Single replacements in a minibinder against a polymerase nucleotidyl transferase domain-containing protein

The target was a polymerase nucleotidyl transferase domain-containing protein from the Patescibacteria group.

Target sequence, possibly one domain of the protein: MGKIRTIKIIKKYAEKLKKEKFPFSSVYFFGSRVKGTNHKDSDIDVAVISSKFKNHFGKNSLKLWELRRDIDYRIEPHGFTEKDFANNADPFAYEIRKTGIKVA

Starting binder sequence: SLVDRIFQGIMSKVGGRKELQDMVLELFREYMGSAVKFAKALLKEFKKRGQKDLAKQAKIDLRAAKIEEALRNQ

Backbone model:
């Protein structure tokens, strides 16, 4: 039940990104809520894979954080380029690809 | 970059505390060009707001930022 409700929240966030013209190739749900080790106040970890992170990483990261405000303040967005997300030498990206759920 | 890592780490530690999130976002918008300036601003604001655990983390982040800056100058 927690996973289904959390996925609905993340889908709303992905729709907000589309509405605000923030392009992405995929959105992943990961972290404690995927693994079932979460509690009520746990963050909702979301990876947003987008070419926008090739440049102006800080500015684009800010935008991800701003756009979750009217969705759910527990959303913790993490930006990746397609290249960085596919990089097997990055243990963070690797863990997300292996244990996360592609929501969009 | 180190400033991006500091930002993400602090936001994770703040969690869902809306006022603190908004303050950190504003500081990052202003200081994202310098890890030292960003960490200093975080430390000052967390101290002012009585946020002891967050201030402790900001002090650690400031030390790390100063070390990185010193190493770049060698």
């Amino acid at each position: 039940m927690g996973k289904i409700r959390t996925i609905k929240i993340i889908k709303k966030y992905a729709e907000k990104l589309k509405k605000e013209k923030f392009p992405f190739s995929s959105v992943y749900f990961f972290g404690s809520r995927v693994k079932g080790t979460n509690h009520k106040d746990s963050d909702i970890d979301v990876a947003v894979i987008s070419s926008k992170f090739k440049n102006h990483f800080g500015k684009n990261s800010l935008k991800l954080w701003e756009l979750r405000r009217d969705i759910d303040y527990r959303i913790e967005p993490h930006g990746f380029t397609e290249k960085d997300f596919a990089n097997n030498a990055d243990p963070f990206a690797y863990e997300i690809r292996k244990t996360g759920i592609k929501v969009a | 970059s180190l400033v991006d890592r500091i930002f993400q780490g602090i936001m994770s530690k703040v969690g869902g505390r809306k006022e603190l999130q908004d303050m950190v976002l504003e500081l990052f918008r202003e200081y994202m060009g310098s890890a030292v300036k960003f960490a200093k601003a975080l430390l000052k604001e967390f101290k002012k707001r009585g946020q002891k655990d967050l201030a402790k983390q900001a002090k650690i982040d400031l030390r790390a930022a100063k070390i990185e800056e010193a190493l770049r100058n060698q």

All structures and effects on binding described here were computed predictions, and none was measured.

Trial 1 made F7W in the binder's first helix, and the variant was predicted to bind the target worse. Phe7 had rested against the target's Trp65. With tryptophan there, the binder could not be placed with confidence, so no new contacts could be read. The larger double ring may have been difficult to fit beside Trp65. The starting design remained the parent.

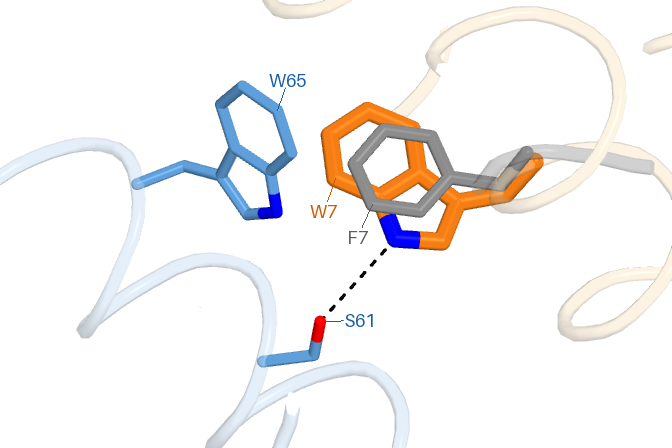
F7W near target Ser61 and Trp65, with the old side chain in gray, the new one in orange and the target's residues in blue. Each close-up shows one of several predicted models, with close polar atoms joined by dashes; some don't hold up in repeat predictions, and the text doesn't count them.

Trial 2 introduced Q8I, and the computed verdict for binding was essentially no change. Gln8, in the first helix, had hydrogen-bonded to His78 and the backbone of Pro77 on a target strand. Isoleucine could form neither bond and lay against target Phe57 instead. Binder Asp4 gained a hydrogen bond to the backbone of target Gly58, while binder Gln21 lost one to the backbone of target Tyr73. The gains may have offset the losses. The parent was kept.

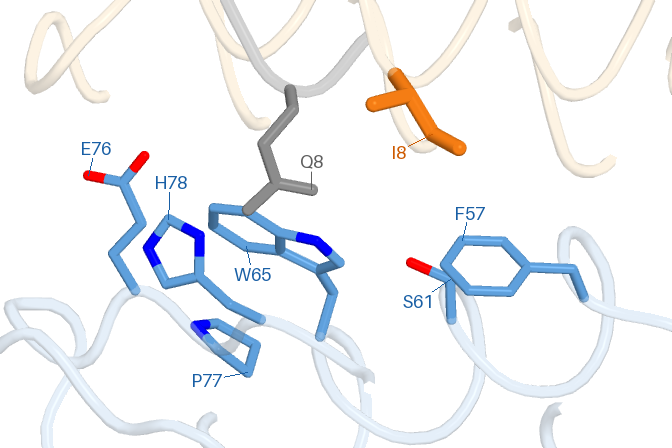
Q8I with target Phe57, Trp65, Pro77 and His78.

Trial 3 tested D4M, which lowered the predicted affinity. Asp4, near the start of the binder's first helix, had lain against target Phe57. Methionine would ordinarily suit an aromatic neighbor, but the modelled pose became uncertain. Aspartate's negative charge may have mattered, since it tends to stabilize the beginning of a helix. The replacement was dropped.

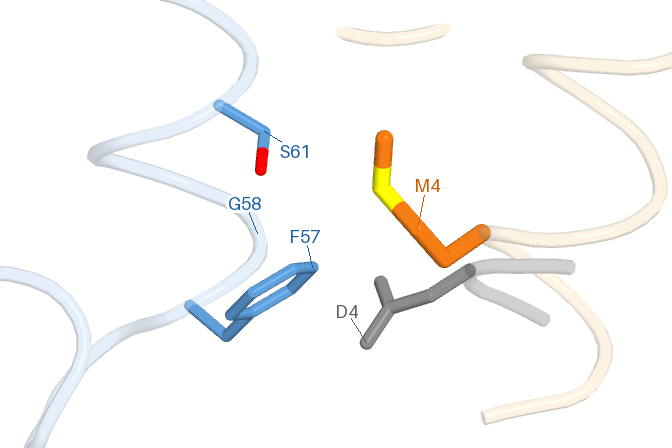
D4M with target Phe57, Gly58 and Ser61.

In trial 4, the modelled interaction between the target and the F7Y variant suffered badly. Tyrosine added only a hydroxyl to the ring that had met target Trp65, yet no reliable pose emerged. Together with F7W, this suggested that the site had little tolerance for a larger ring bearing a polar group. Phe7 stayed in the parent.

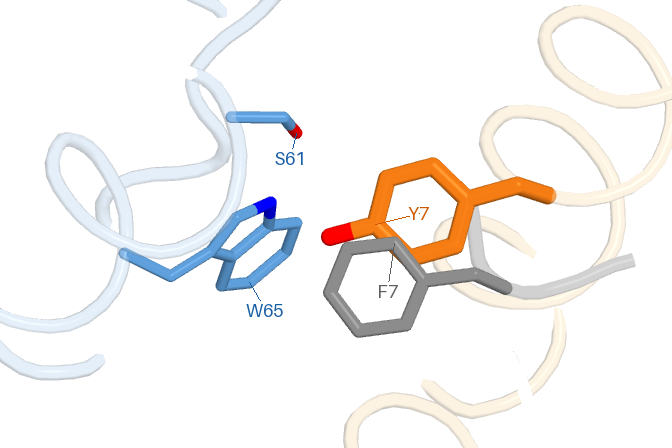
F7Y with target Ser61 and Trp65.

In trial 5, the M32T variant was predicted to bind far worse. Met32, in the loop after the binder's second helix, had reached Gly58 and Leu62 on a target helix. The threonine variant had no dependable pose. A short, branched, polar side chain was probably a poor substitute for a long, flexible one over this nonpolar surface. Met32 was retained.

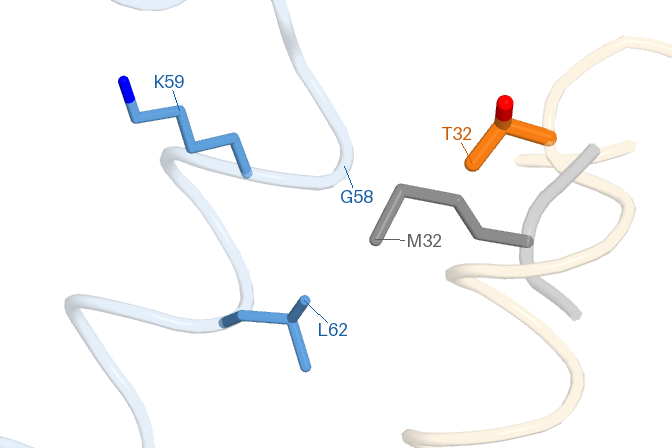
M32T with target Gly58, Lys59 and Leu62.

With G16A in trial 6, the predicted verdict was improved binding. Gly16, in the loop between the binder's first two helices, had only grazed Tyr73 in a target loop. Alanine made proper contact with that tyrosine. Its methyl group plausibly filled a small gap, and it may also have made the binder's loop less flexible. This variant became the parent.

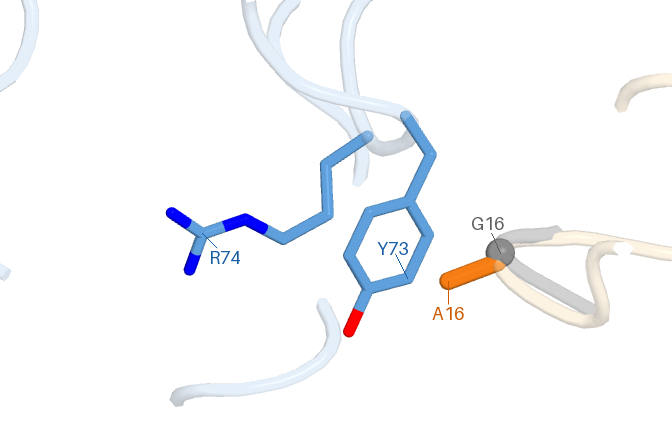
G16A with target Tyr73 and Arg74.

Trial 7 added F7M, which raised the predicted affinity. Methionine lay against target Trp65, just as phenylalanine had, so the contacts alone did not explain the gain. A flexible, sulfur-containing chain may have fitted the indole ring more comfortably than any of the rigid aromatics tried here. The parent now carried G16A+F7M.

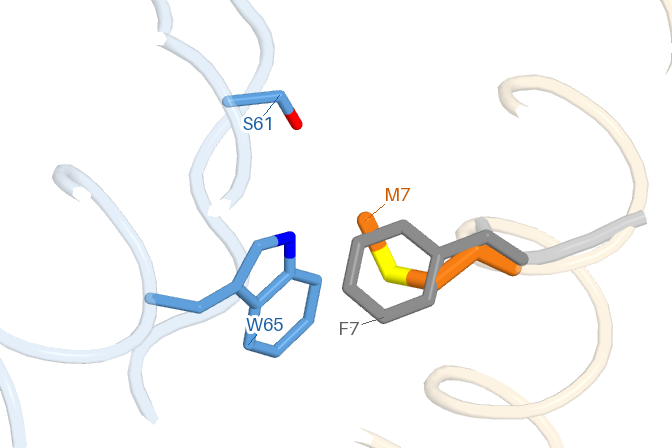
F7M with target Ser61 and Trp65.

In trial 8, the computed interaction with the Q8L variant suffered severely. In this parent, Gln8 hydrogen-bonded to the backbone of target Pro77 and touched His78. Leucine gave up both for contact with target Trp65. Binder Arg29 also ceased to sit near the like-charged target Arg69, which should have helped. Isoleucine had shed Gln8's polar contacts without penalty in an earlier parent, so the large drop lacked a clear explanation. Gln8 was kept.

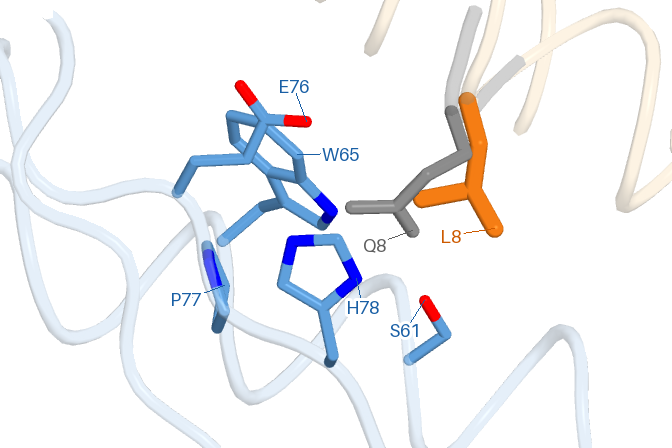
Q8L with target Trp65, Pro77 and His78.

In trial 9, the L25W variant was expected to bind much more weakly. Leu25, in the binder's second helix, had fitted against Leu62 and Trp65 on the face of a target helix. With tryptophan, the binder's placement was no longer trustworthy. The bulky ring probably overfilled a hydrophobic site that leucine already suited. The parent was unchanged.

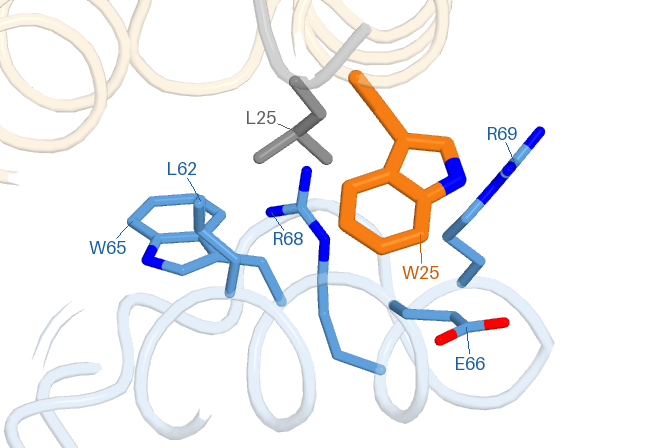
L25W with target Leu62, Trp65, Glu66 and Arg69.

For F28L in trial 10, the computed verdict was strongly impaired binding. Phe28, one turn further along the second helix, had covered target Gly58 and Leu62. The leucine variant gave no convincing pose. Glycine leaves a helix surface open, and a broad, flat ring may have covered that spot in a way the smaller leucine could not. Phe28 was retained.

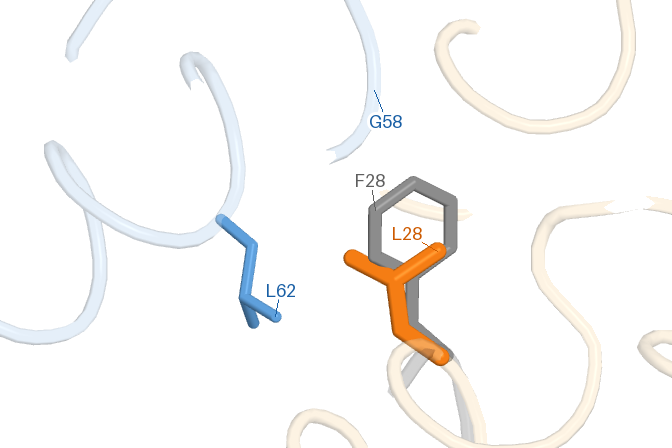
F28L with target Gly58 and Leu62.

Trial 11 made Q21S, which raised the predicted affinity greatly. Gln21, in the binder's second helix, had hydrogen-bonded to target Arg68 and the backbone of Tyr73. Serine gave up the backbone bond but kept the one to Arg68 and still touched Tyr73. The backbone of binder Gly15 now also bonded to Arg68, while binder Asp22 met Tyr73 and binder Gln8 met target Trp65. Binder Gln8 no longer leaned on target His78, binder Met32 left target Gly58, and binder Arg29 was no longer close to target Arg69. The shorter side chain may have let the binder settle more snugly around Arg68 and Tyr73. The parent became G16A+F7M+Q21S.

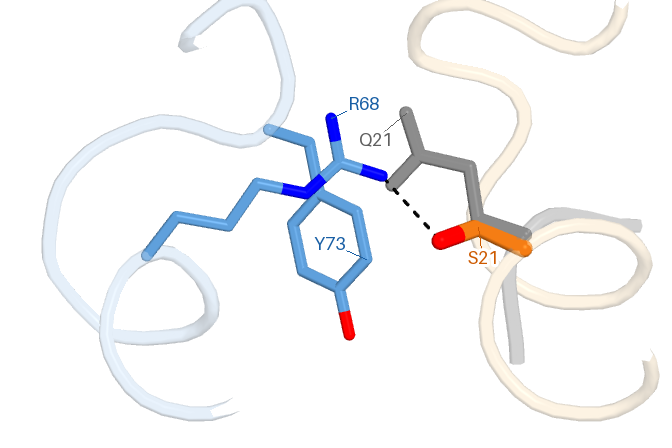
Q21S with target Arg68 and Tyr73.

In trial 12, the predicted interaction between the target and the G15M variant suffered. Methionine preserved this loop position's backbone bond to target Arg68 and reached target Asp43, Trp65, Arg74, Ile75 and Glu76. Binder Gln8 and Met32 also regained contact with target His78 and Gly58, respectively. However, binder Ala16 came away from target Tyr73 and Arg74, and binder Ser21 lost its bond to Arg68. The new side chain seemed to win its contacts by displacing more useful ones. Gly15 was kept.

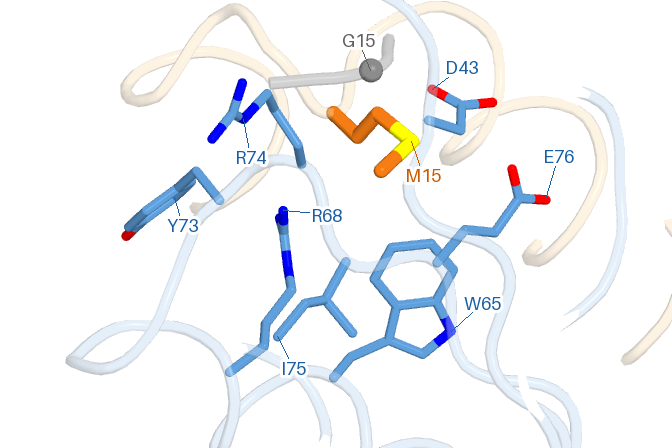
G15M with target Asp43, Trp65, Arg68, Arg74, Ile75 and Glu76.

In trial 13, the S21W variant was modelled as binding far worse. Tryptophan touched target Arg68 and Tyr73 but lacked serine's hydrogen bond to the arginine. On the binder, Gly15 also lost its bond to Arg68, Asp22 its bond to Tyr73, and Ala16 its contact with target Arg74. Gains elsewhere, including a bond from binder Ser12 to target Asp43, did not compensate. Serine's advantage over both glutamine and tryptophan pointed to a site with little room. Ser21 stayed.

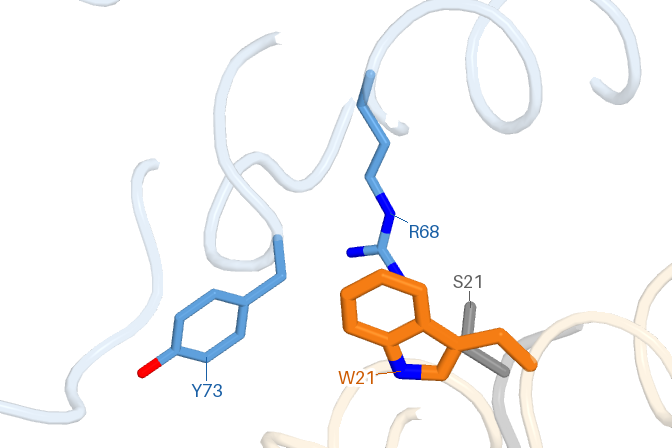
S21W with target Arg68 and Tyr73.

When Q8H was introduced in trial 14, the verdict was little change in predicted binding. In this parent, Gln8 touched target Trp65 and hydrogen-bonded to His78 and the Pro77 backbone. Histidine lay against Trp65 and His78 and bonded to target Glu76 instead, while binder Asp22 lost its nonpolar contact with target Tyr73. One polar arrangement apparently served about as well as the other. The parent was retained.

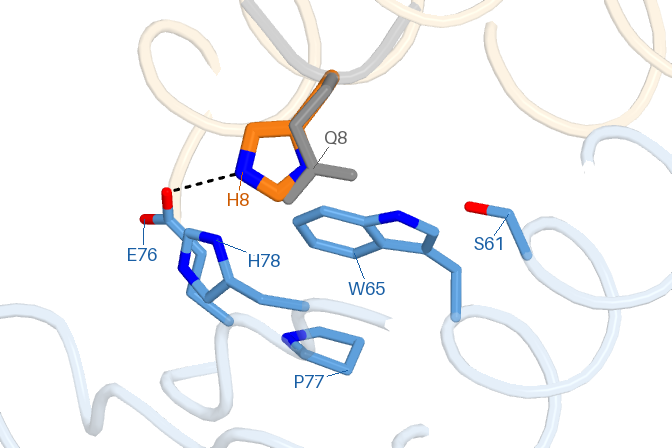
Q8H with target Trp65, Glu76, Pro77 and His78.

Trial 15 tested D4W, which reduced the computed affinity. Tryptophan met target Phe57, as aspartate had. Binder Gln8 exchanged its hydrogen bond to target His78 for one to Trp65, and binder Met32 lost contact with target Lys59. As with methionine, offering Phe57 a more hydrophobic partner did not appear to make up for removing the aspartate. The replacement was not carried forward.

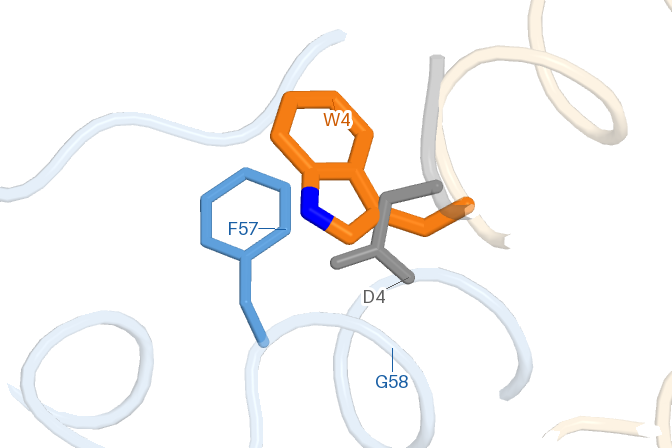
D4W with target Phe57 and Gly58.

In trial 16, the modelled interaction with the K18R variant was largely unaffected. Lys18, in the binder's second helix, had lain along target Tyr73, and arginine did the same. Binder Met32 gained contact with target Gly58, while binder Ser21 lost contact with Tyr73. Either long, positively charged side chain seemed able to flank the ring. Lys18 was kept.

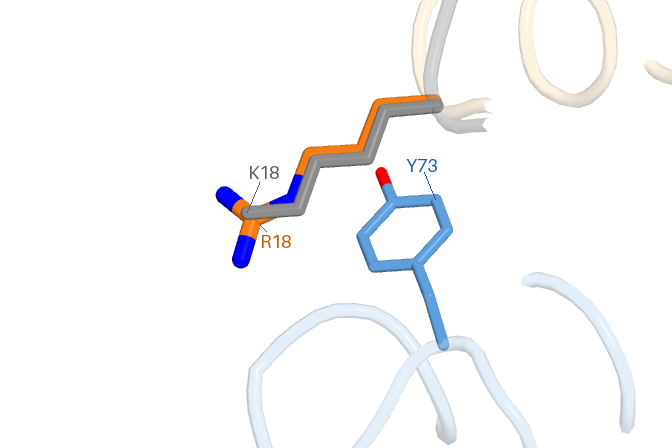
K18R with target Tyr73.

In trial 17, the D4K variant was predicted to bind the target far worse. Lysine still touched target Phe57, and binder Met32 gained target Gly58, but the distant bond between binder Gly15 and target Arg68 disappeared. Both neutral replacements for Asp4 had fared worse and the charge reversal much worse, suggesting a preference for negative charge. This could have reflected helix stability or the lysine-rich target, although Asp4 formed no salt bridge with it. The parent stood.

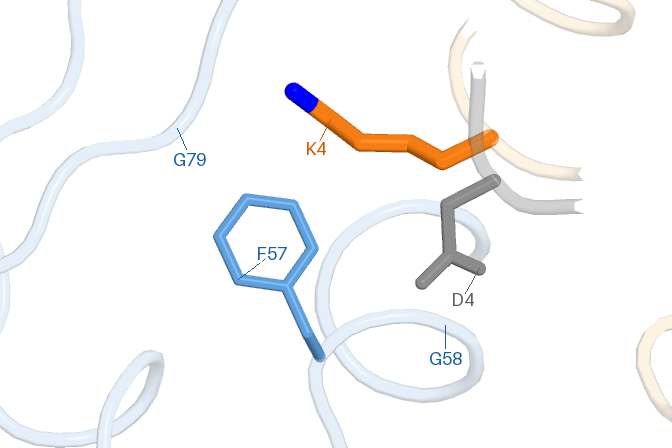
D4K with target Phe57, Gly58 and Gly79.

With Q8F in trial 18, the computed verdict for binding was no appreciable change. Phenylalanine gave up Gln8's hydrogen bonds to target Pro77 and His78 and spread against Trp65, Glu76 and His78. Binder Met32 lost contact with target Lys59. The ring's broad contact may have balanced the missing bonds, which again appeared dispensable. The parent was kept.

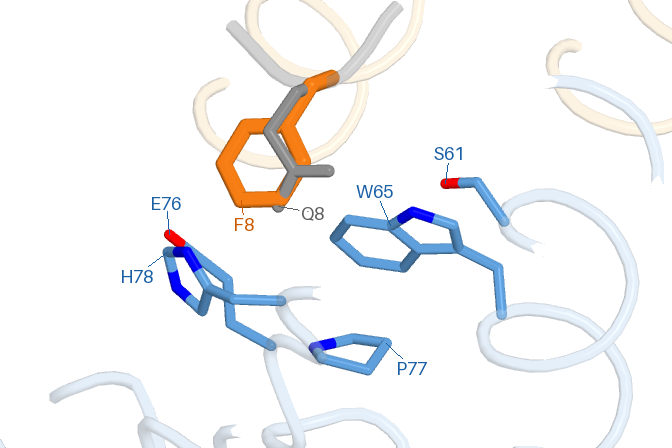
Q8F with target Trp65, Glu76, Pro77 and His78.

The best design overall was F7M+G16A+Q21S. It had a confidently modelled interface and was predicted to bind far better than the starting design.

Final binder sequence: SLVDRIMQGIMSKVGARKELSDMVLELFREYMGSAVKFAKALLKEFKKRGQKDLAKQAKIDLRAAKIEEALRNQ

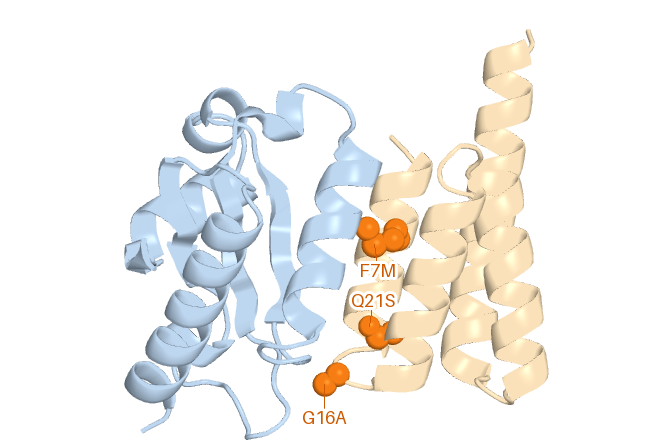
The whole final complex, with the target in pale blue, the binder in pale orange and the side chains that differ from the start as orange spheres.

The predictions favored a well-fitted hydrophobic surface against the target helix bearing Gly58, Leu62 and Trp65. On the binder, this meant flexible methionine at position 7 beside Trp65, leucine at 25 against Leu62 and Trp65, phenylalanine at 28 over Gly58 and Leu62, and methionine at 32 nearby. They disfavored larger rings at 7 and 25 and the smaller side chains tried at 28 and 32.

Around target Arg68 and Tyr73, the predictions favored small binder residues: glycine at 15 with its backbone bonded to Arg68, alanine at 16 against Tyr73, and serine at 21 meeting both. Bulk at 15 or 21 was best avoided, even when it added contacts. Position 18 accepted lysine or arginine.

At binder position 4, aspartate was preferred to hydrophobic residues and especially to lysine. Position 8 accepted glutamine, histidine, phenylalanine and, in the starting design, isoleucine, though leucine fared badly. The modelled interface also held binder Met11 against target Trp65, a hydrogen bond from binder Ser12 to target Glu76, and salt bridges from binder Asp22 and Arg29 to target Arg69 and Glu66, respectively. Those binder positions were never varied, so their importance remained untested.